User: The target is a HypC/HybG/HupF family hydrogenase formation chaperone from Planctomycetota: MCLAVPGKVVEVSEDRARVEFNGNVAEVCTALTPGVGRGEWVLIHAGFAITTLDERDALDTWKYLRGVSPSEVQEGVGGDGAT

The starting design is a 64-residue minibinder: PSEKERRLEALRKKRNDDLKRIDEVAAEAGDSDEDYIFLKENKDGIKKTLREYFEFLKKKIEAA

Predicted complex (target, then binder):
């Protein structure tokens, strides 16, 4: 099972970015999405931003993820901020 | 072409570009960069995840 989640870029520095998702922040490598900027959405997998997303696609993806398995989505970020 | 067809074509182009970029970045990565070593070892899994995600988006567009 491959888990990938959308996140919104809040800060970019060289080939890394801080990305906010589900009330948390993580650092990801942006080597696969050069030129991504603050306020843009990315799909996060394996510590990388693997593609960029339109805001609509990102929100639709979150809607799907929350409808399918809310606990599974939050497993990597802890419990309190996700419920 | 219809708006749905334009969206599907744009999605296909983005998918192909993103998959190609994964191969190019993995091939160009230096031997000692830990992030790039991880990418080289895991690129097939990353590409699989990306393909599955683009299939999800394609289905949404087709159902619209």
């Amino acid at each position: 099972m491959c888990l990938a989640v959308p996140g919104k870029v809040v800060e970019v520095s060289e080939d890394r970015a801080r990305v906010e998702f589900n009330g948390n922040v993580a650092e990801v490598c942006t080597a696969l999405t050069p030129g991504v900027g603050r306020g843009e959405w990315v799909l996060i997998h394996a510590g990388f931003a693997i593609t960029t997303l339109d805001e609509r696609d990102a929100l639709d993806t979150w809607k799907y993820l929350r409808g399918v398995s809310p606990s599974e989505v939050q497993e990597g970020v802890g419990g309190d901020g996700a419920t | 072409p219809s708006e749905k067809e334009r969206r599907l074509e744009a999605l296909r182009k983005k998918r192909n570009d993103d998959l190609k970029r994964i191969d190019e970045v993995a091939a160009e990565a230096g031997d000692s960069d830990e992030d790039y070593i991880f990418l080289k070892e895991n690129k097939d899994g990353i590409k699989k995840t990306l393909r599955e995600y683009f299939e999800f988006l394609k289905k949404k567009i087709e159902a619209a």

Where do they meet?

Advisor: The binder's two helices lie across target strands bearing Phe48, Ile50 and Thr51, between a loop containing Leu32 and a helix containing Thr61 and Tyr64. All structures and outcomes here are computed predictions, not laboratory measurements. Each variant is compared with the reference, the best design so far.

User: What does Tyr53→Asn do in the binder's second helix?

Advisor: Predicted affinity is lower, so the starting design remains the reference. Asparagine keeps the hydrogen bond to target Thr61 and the contact with Leu43, but loses the ring's packing against target Leu53 and Thr61. The hydrogen bond alone apparently cannot make up for that buried surface.

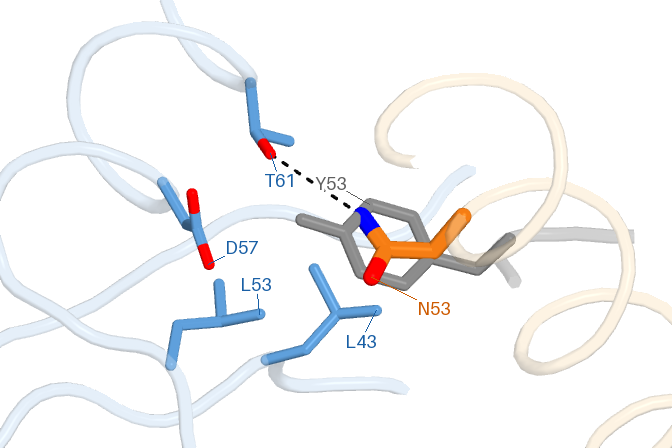
Tyr53→Asn, with the old side chain gray, the new one orange, and target Leu43, Leu53, Asp57 and Thr61 blue. Each close-up shows one of several predicted models, with close polar atoms joined by dashes; the text goes by what most predictions agree on, which may be fewer bonds.

User: How about Arg21→Met in the first helix with Leu50→Tyr in the second?

Advisor: The variant is about as likely to bind, by the model, and neither replacement is kept. Methionine rests on target Leu32 and Pro34 as arginine does, while tyrosine meets the same target Ile50 and Thr51 as leucine. Its extra bulk finds no new partner.

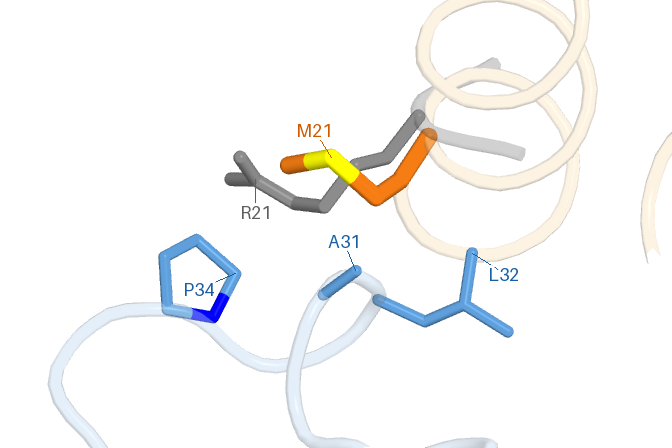
Arg21→Met beside target Ala31, Leu32 and Pro34.

User: And Asp35→Ile with Leu57→Tyr, toward opposite ends of the second helix?

Advisor: Predicted affinity is essentially unchanged, so the reference stands. Isoleucine trades a salt bridge with target Arg16 for nonpolar contact with Cys29 and Phe48. Tyrosine touches target Asp57, as leucine does, and adds a hydrogen bond to it. These effects may cancel, or each may be small.

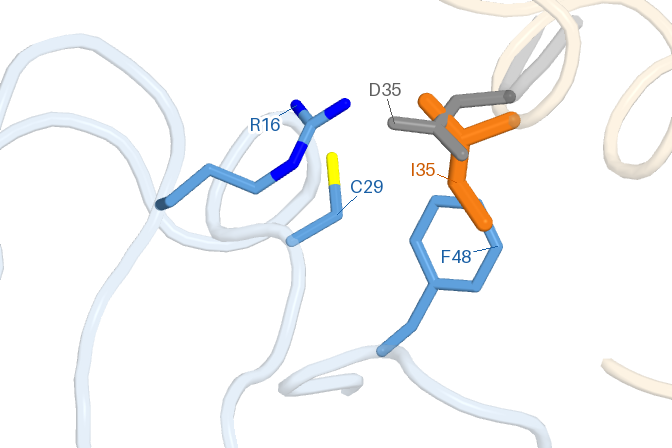
Asp35→Ile with target Arg16, Cys29 and Phe48.

User: What happens with Thr49→Tyr and Leu50→Ile, midway along that helix?

Advisor: By the model, binding is less likely, and both are dropped. Tyrosine gives up threonine's hydrogen bond and packing with target His45, still touches Cys2, and reaches Met1, Ala4 and Ile50. Isoleucine retains leucine's partners, target Ile50 and Thr51. Leaving His45 could be costly, as could isoleucine's weaker preference for helices, but the pair cannot be separated.

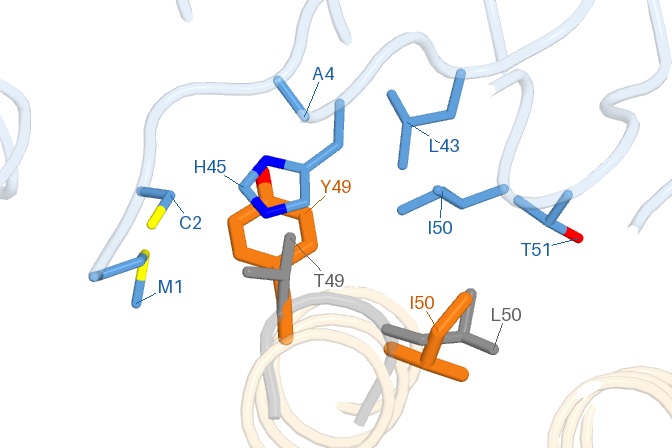
Thr49→Tyr and Leu50→Ile near target Met1, Cys2, His45, Ile50 and Thr51.

User: What about Ile46→Phe, also in the second helix?

Advisor: Predicted affinity is higher, and this variant becomes the reference. Isoleucine reaches only target Ile50, whereas the ring also meets Leu32, His45, Ala46 and Phe48. Filling this largely nonpolar patch seems to outweigh the loss of binder Thr49's hydrogen bond to target His45.

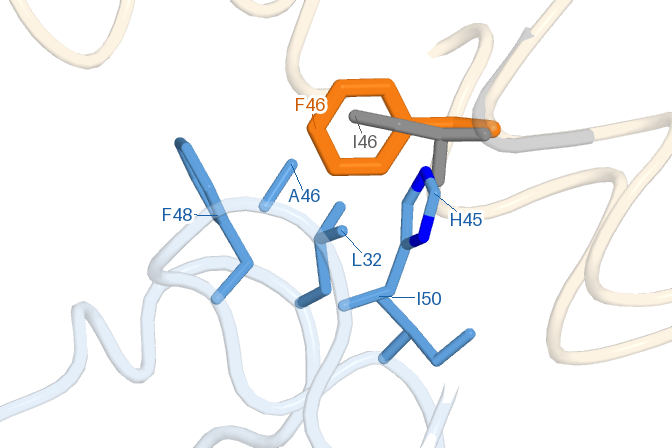
Ile46→Phe among target Leu32, His45, Ala46, Phe48 and Ile50.

User: How do Leu39→Tyr and Phe46→Trp fare together on that helix?

Advisor: They lower predicted affinity and are discarded. Tyrosine keeps leucine's contact with target Phe48 but loses Leu32. Tryptophan loses target His45 and Ala46, and binder Asp35's salt bridge to target Arg16 disappears. The larger side chains may fit less closely, though neither can be blamed individually.

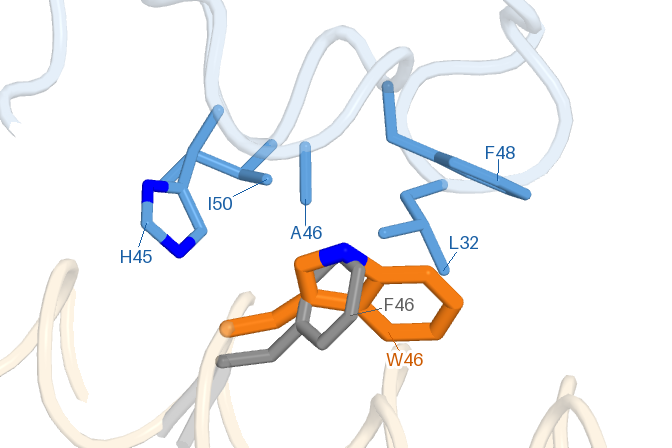
Phe46→Trp with target Leu32, His45, Ala46, Phe48 and Ile50.

User: What comes of Arg7→Glu, early in the first helix?

Advisor: Predicted affinity holds about level, and Arg7 stays. Arginine sits near the similarly positive target Arg56, while glutamate has no lasting partner. Binder Lys60 also gains a salt bridge to target Asp60. Both changes look helpful, so the contacts do not explain the outcome.

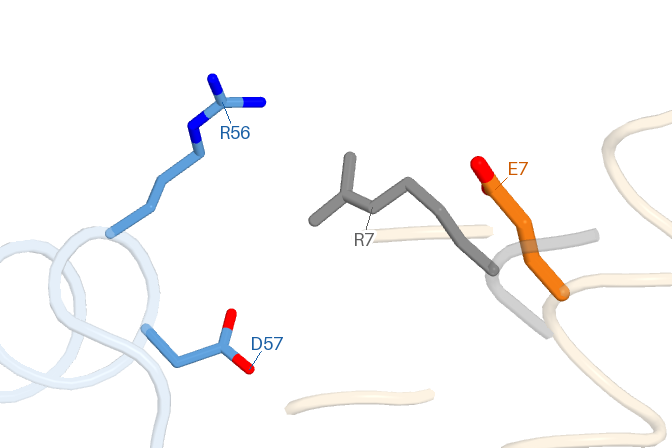
Arg7→Glu near target Arg56 and Asp57.

User: And Asp18→Asn, further along it?

Advisor: The model finds binding about equally likely, so Asp18 remains. Either side chain hydrogen-bonds to target Thr51, suggesting that the charge is dispensable. New hydrogen bonds from binder Lys14 and Arg21 to the target backbone bring no evident benefit.

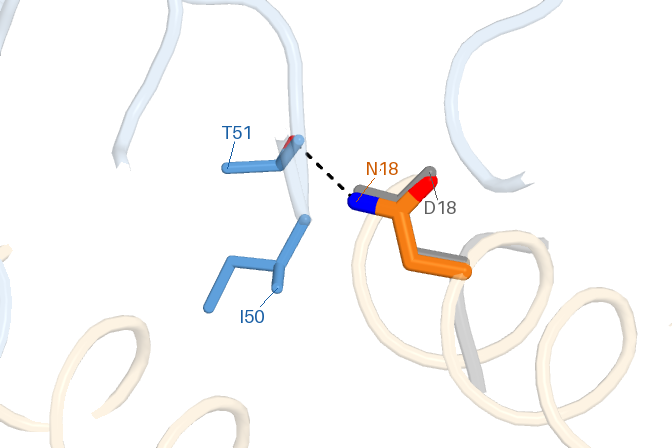
Asp18→Asn beside target Ile50 and Thr51.

User: What does Phe46→His do in the second helix?

Advisor: This variant is less likely to bind, by the model, and Phe46 is retained. Histidine hydrogen-bonds to target His45 and keeps most of the ring's partners, but no longer reaches Leu32. A smaller, more polar ring probably suits this hydrophobic patch less well.

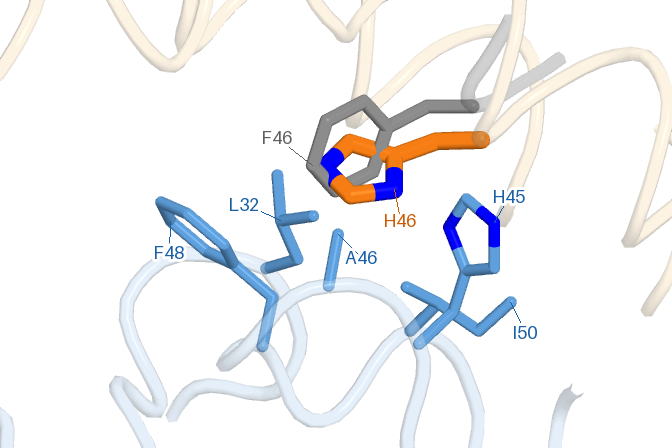
Phe46→His among target Leu32, His45, Ala46, Phe48 and Ile50.

User: How about Glu34→Pro, at the start of the second helix?

Advisor: Binding is more likely, by the model, so Pro34 joins Phe46 in the reference. Neither glutamate nor proline touches the target consistently, but neighboring binder Asp33 gains a salt bridge to target Arg16. Proline often fits a helix's first turn, and its rigidity may help position the preceding loop.

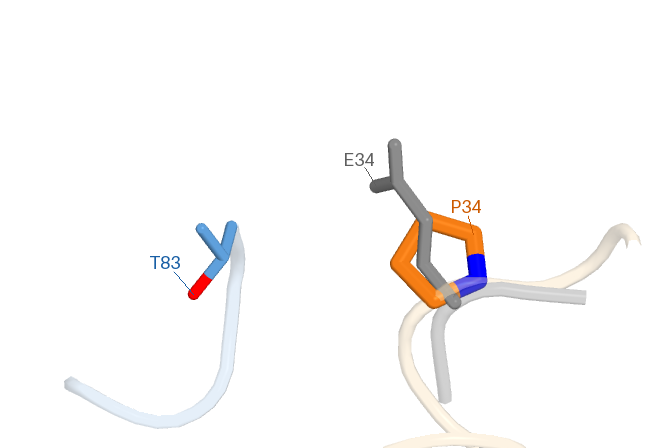
Glu34→Pro, shown with target Thr83.

User: With Pro34 present, what does Phe46→His do?

Advisor: Predicted affinity is far lower, and the reference is unchanged. Histidine again gains a hydrogen bond to target His45, this time losing both Leu32 and Ala46. Binder Asp33 also loses its salt bridge to target Arg16, so the residue at position 46 may influence how the loop sits.

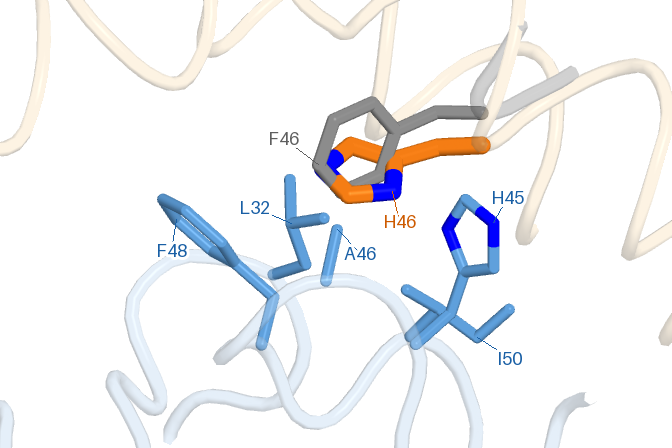
Phe46→His in the Pro34 binder, with target Leu32, His45, Ala46, Phe48 and Ile50.

User: And Phe46→Ile combined with Tyr53→Gln?

Advisor: The model makes this variant far less likely to bind, and neither replacement carries forward. Isoleucine touches only target Ile50. Glutamine preserves the hydrogen bond to target Thr61 and contact with Leu43, but loses packing against Met1, Leu53 and Thr61. The shares of the loss are unknown, though earlier single replacements suggest that both rings matter.

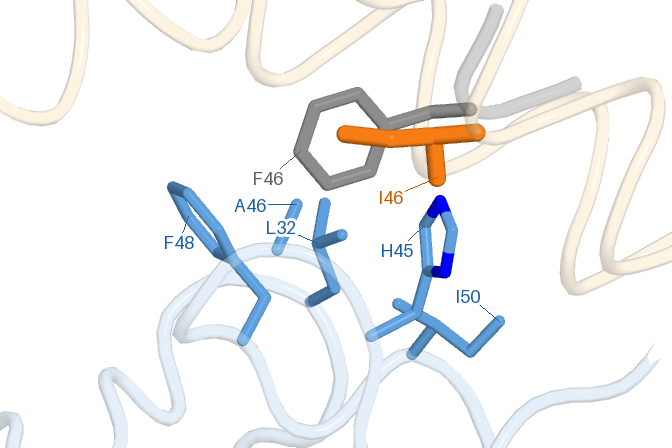
Phe46→Ile with target Leu32, His45, Ala46, Phe48 and Ile50.

User: What happens with Val25→Ala in the first helix?

Advisor: The result is lower predicted affinity, so Val25 stays. Valine covers Ala31 and Leu32 in the target's loop, whereas alanine only grazes Leu32. A lone methyl group is probably too short to shield that nonpolar surface. Binder Tyr36 also loses its contacts with target Asp15 and Cys29.

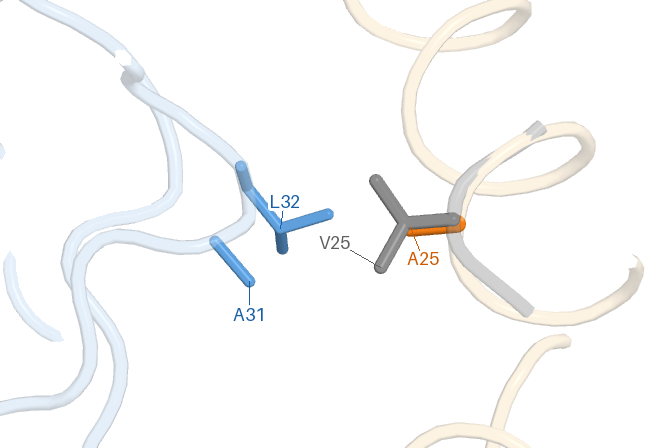
Val25→Ala beside target Ala31 and Leu32.

User: What about Ile22→Val in the first helix, with Ala64→Gln at the binder's C-terminus?

Advisor: Predicted affinity is higher with this pair, and both enter the reference. Valine lies against target Leu32 just as isoleucine does, and position 64 has no persistent target contact either way. The contacts do not explain the gain or show which replacement supplies it.

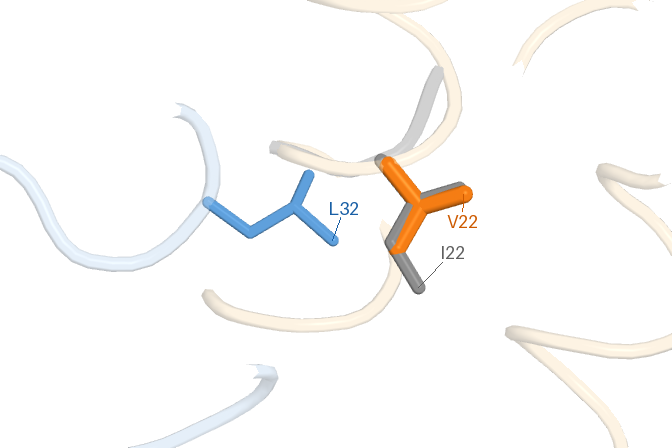
Ile22→Val next to target Leu32.

User: How does Asp33→Glu fare in the loop between the helices?

Advisor: It leaves the design less likely to bind, by the model, so Asp33 is kept. Aspartate forms a salt bridge with target Arg16 despite lying near the negative Asp15. Glutamate carries the same charge but settles near neither, suggesting that side-chain length matters for this pairing.

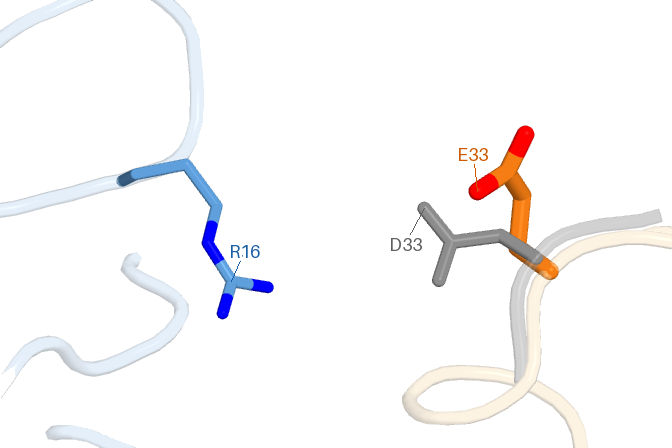
Asp33→Glu near target Arg16.

User: And Lys13→Arg in the first helix with Gly45→Asp in the second?

Advisor: There is little change in predicted affinity, and neither is adopted. Position 13 makes no sustained target contact with either side chain. Aspartate hydrogen-bonds to target His45, which glycine only brushes, but the cost of taking a charged group partly out of water may offset that bond.

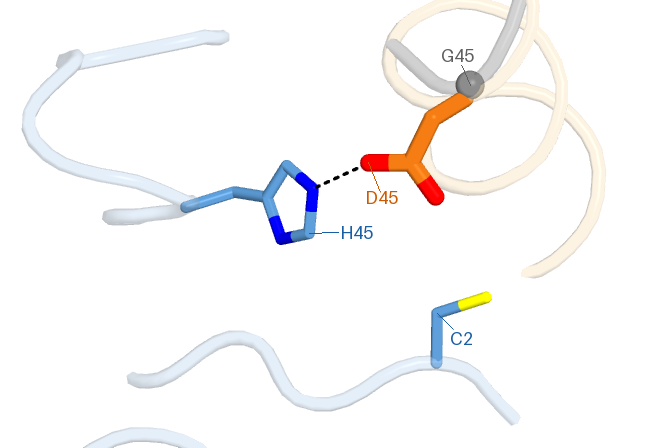
Gly45→Asp with target Cys2 and His45.

User: Which design comes out best overall?

Advisor: The one carrying Ile22→Val, Glu34→Pro, Ile46→Phe and Ala64→Gln: PSEKERRLEALRKKRNDDLKRVDEVAAEAGDSDPDYIFLKENKDGFKKTLREYFEFLKKKIEAQ

Its predicted affinity is far higher than the starting design's, and its interface is modelled with confidence.

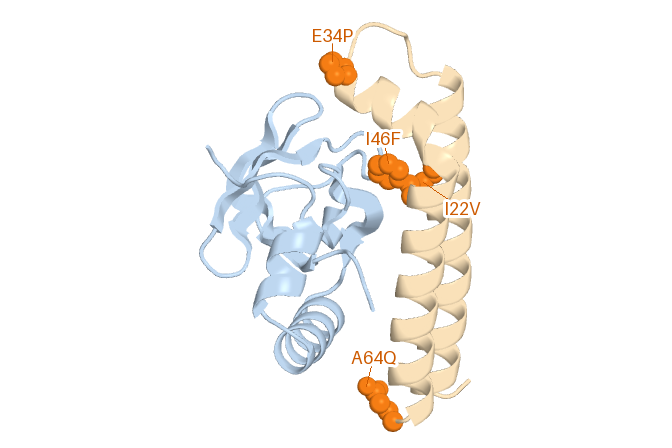
The whole final complex, with the target pale blue, the binder pale orange, and side chains that differ from the start as orange spheres.

User: What does this target want from a binder?

Advisor: The predictions favor well-fitted aromatic rings on the binder's second helix. Phe46 spans the patch around target Leu32, Phe48 and Ile50, while Tyr53 combines packing with a hydrogen bond to target Thr61. Nonpolar side chains at binder positions 22, 25 and 39 surround target Leu32, with valine preferred over alanine at 25. At the edge, the predictions favor binder Asp33 facing target Arg16, followed by proline at the helix start.

They disfavor isoleucine or histidine at binder position 46, a small amide at 53 and glutamate at 33, along with the pairs Tyr39 with Trp46 and Tyr49 with Ile50. Extra hydrogen bonds do not reliably raise predicted affinity, and are best not gained at the expense of nonpolar packing.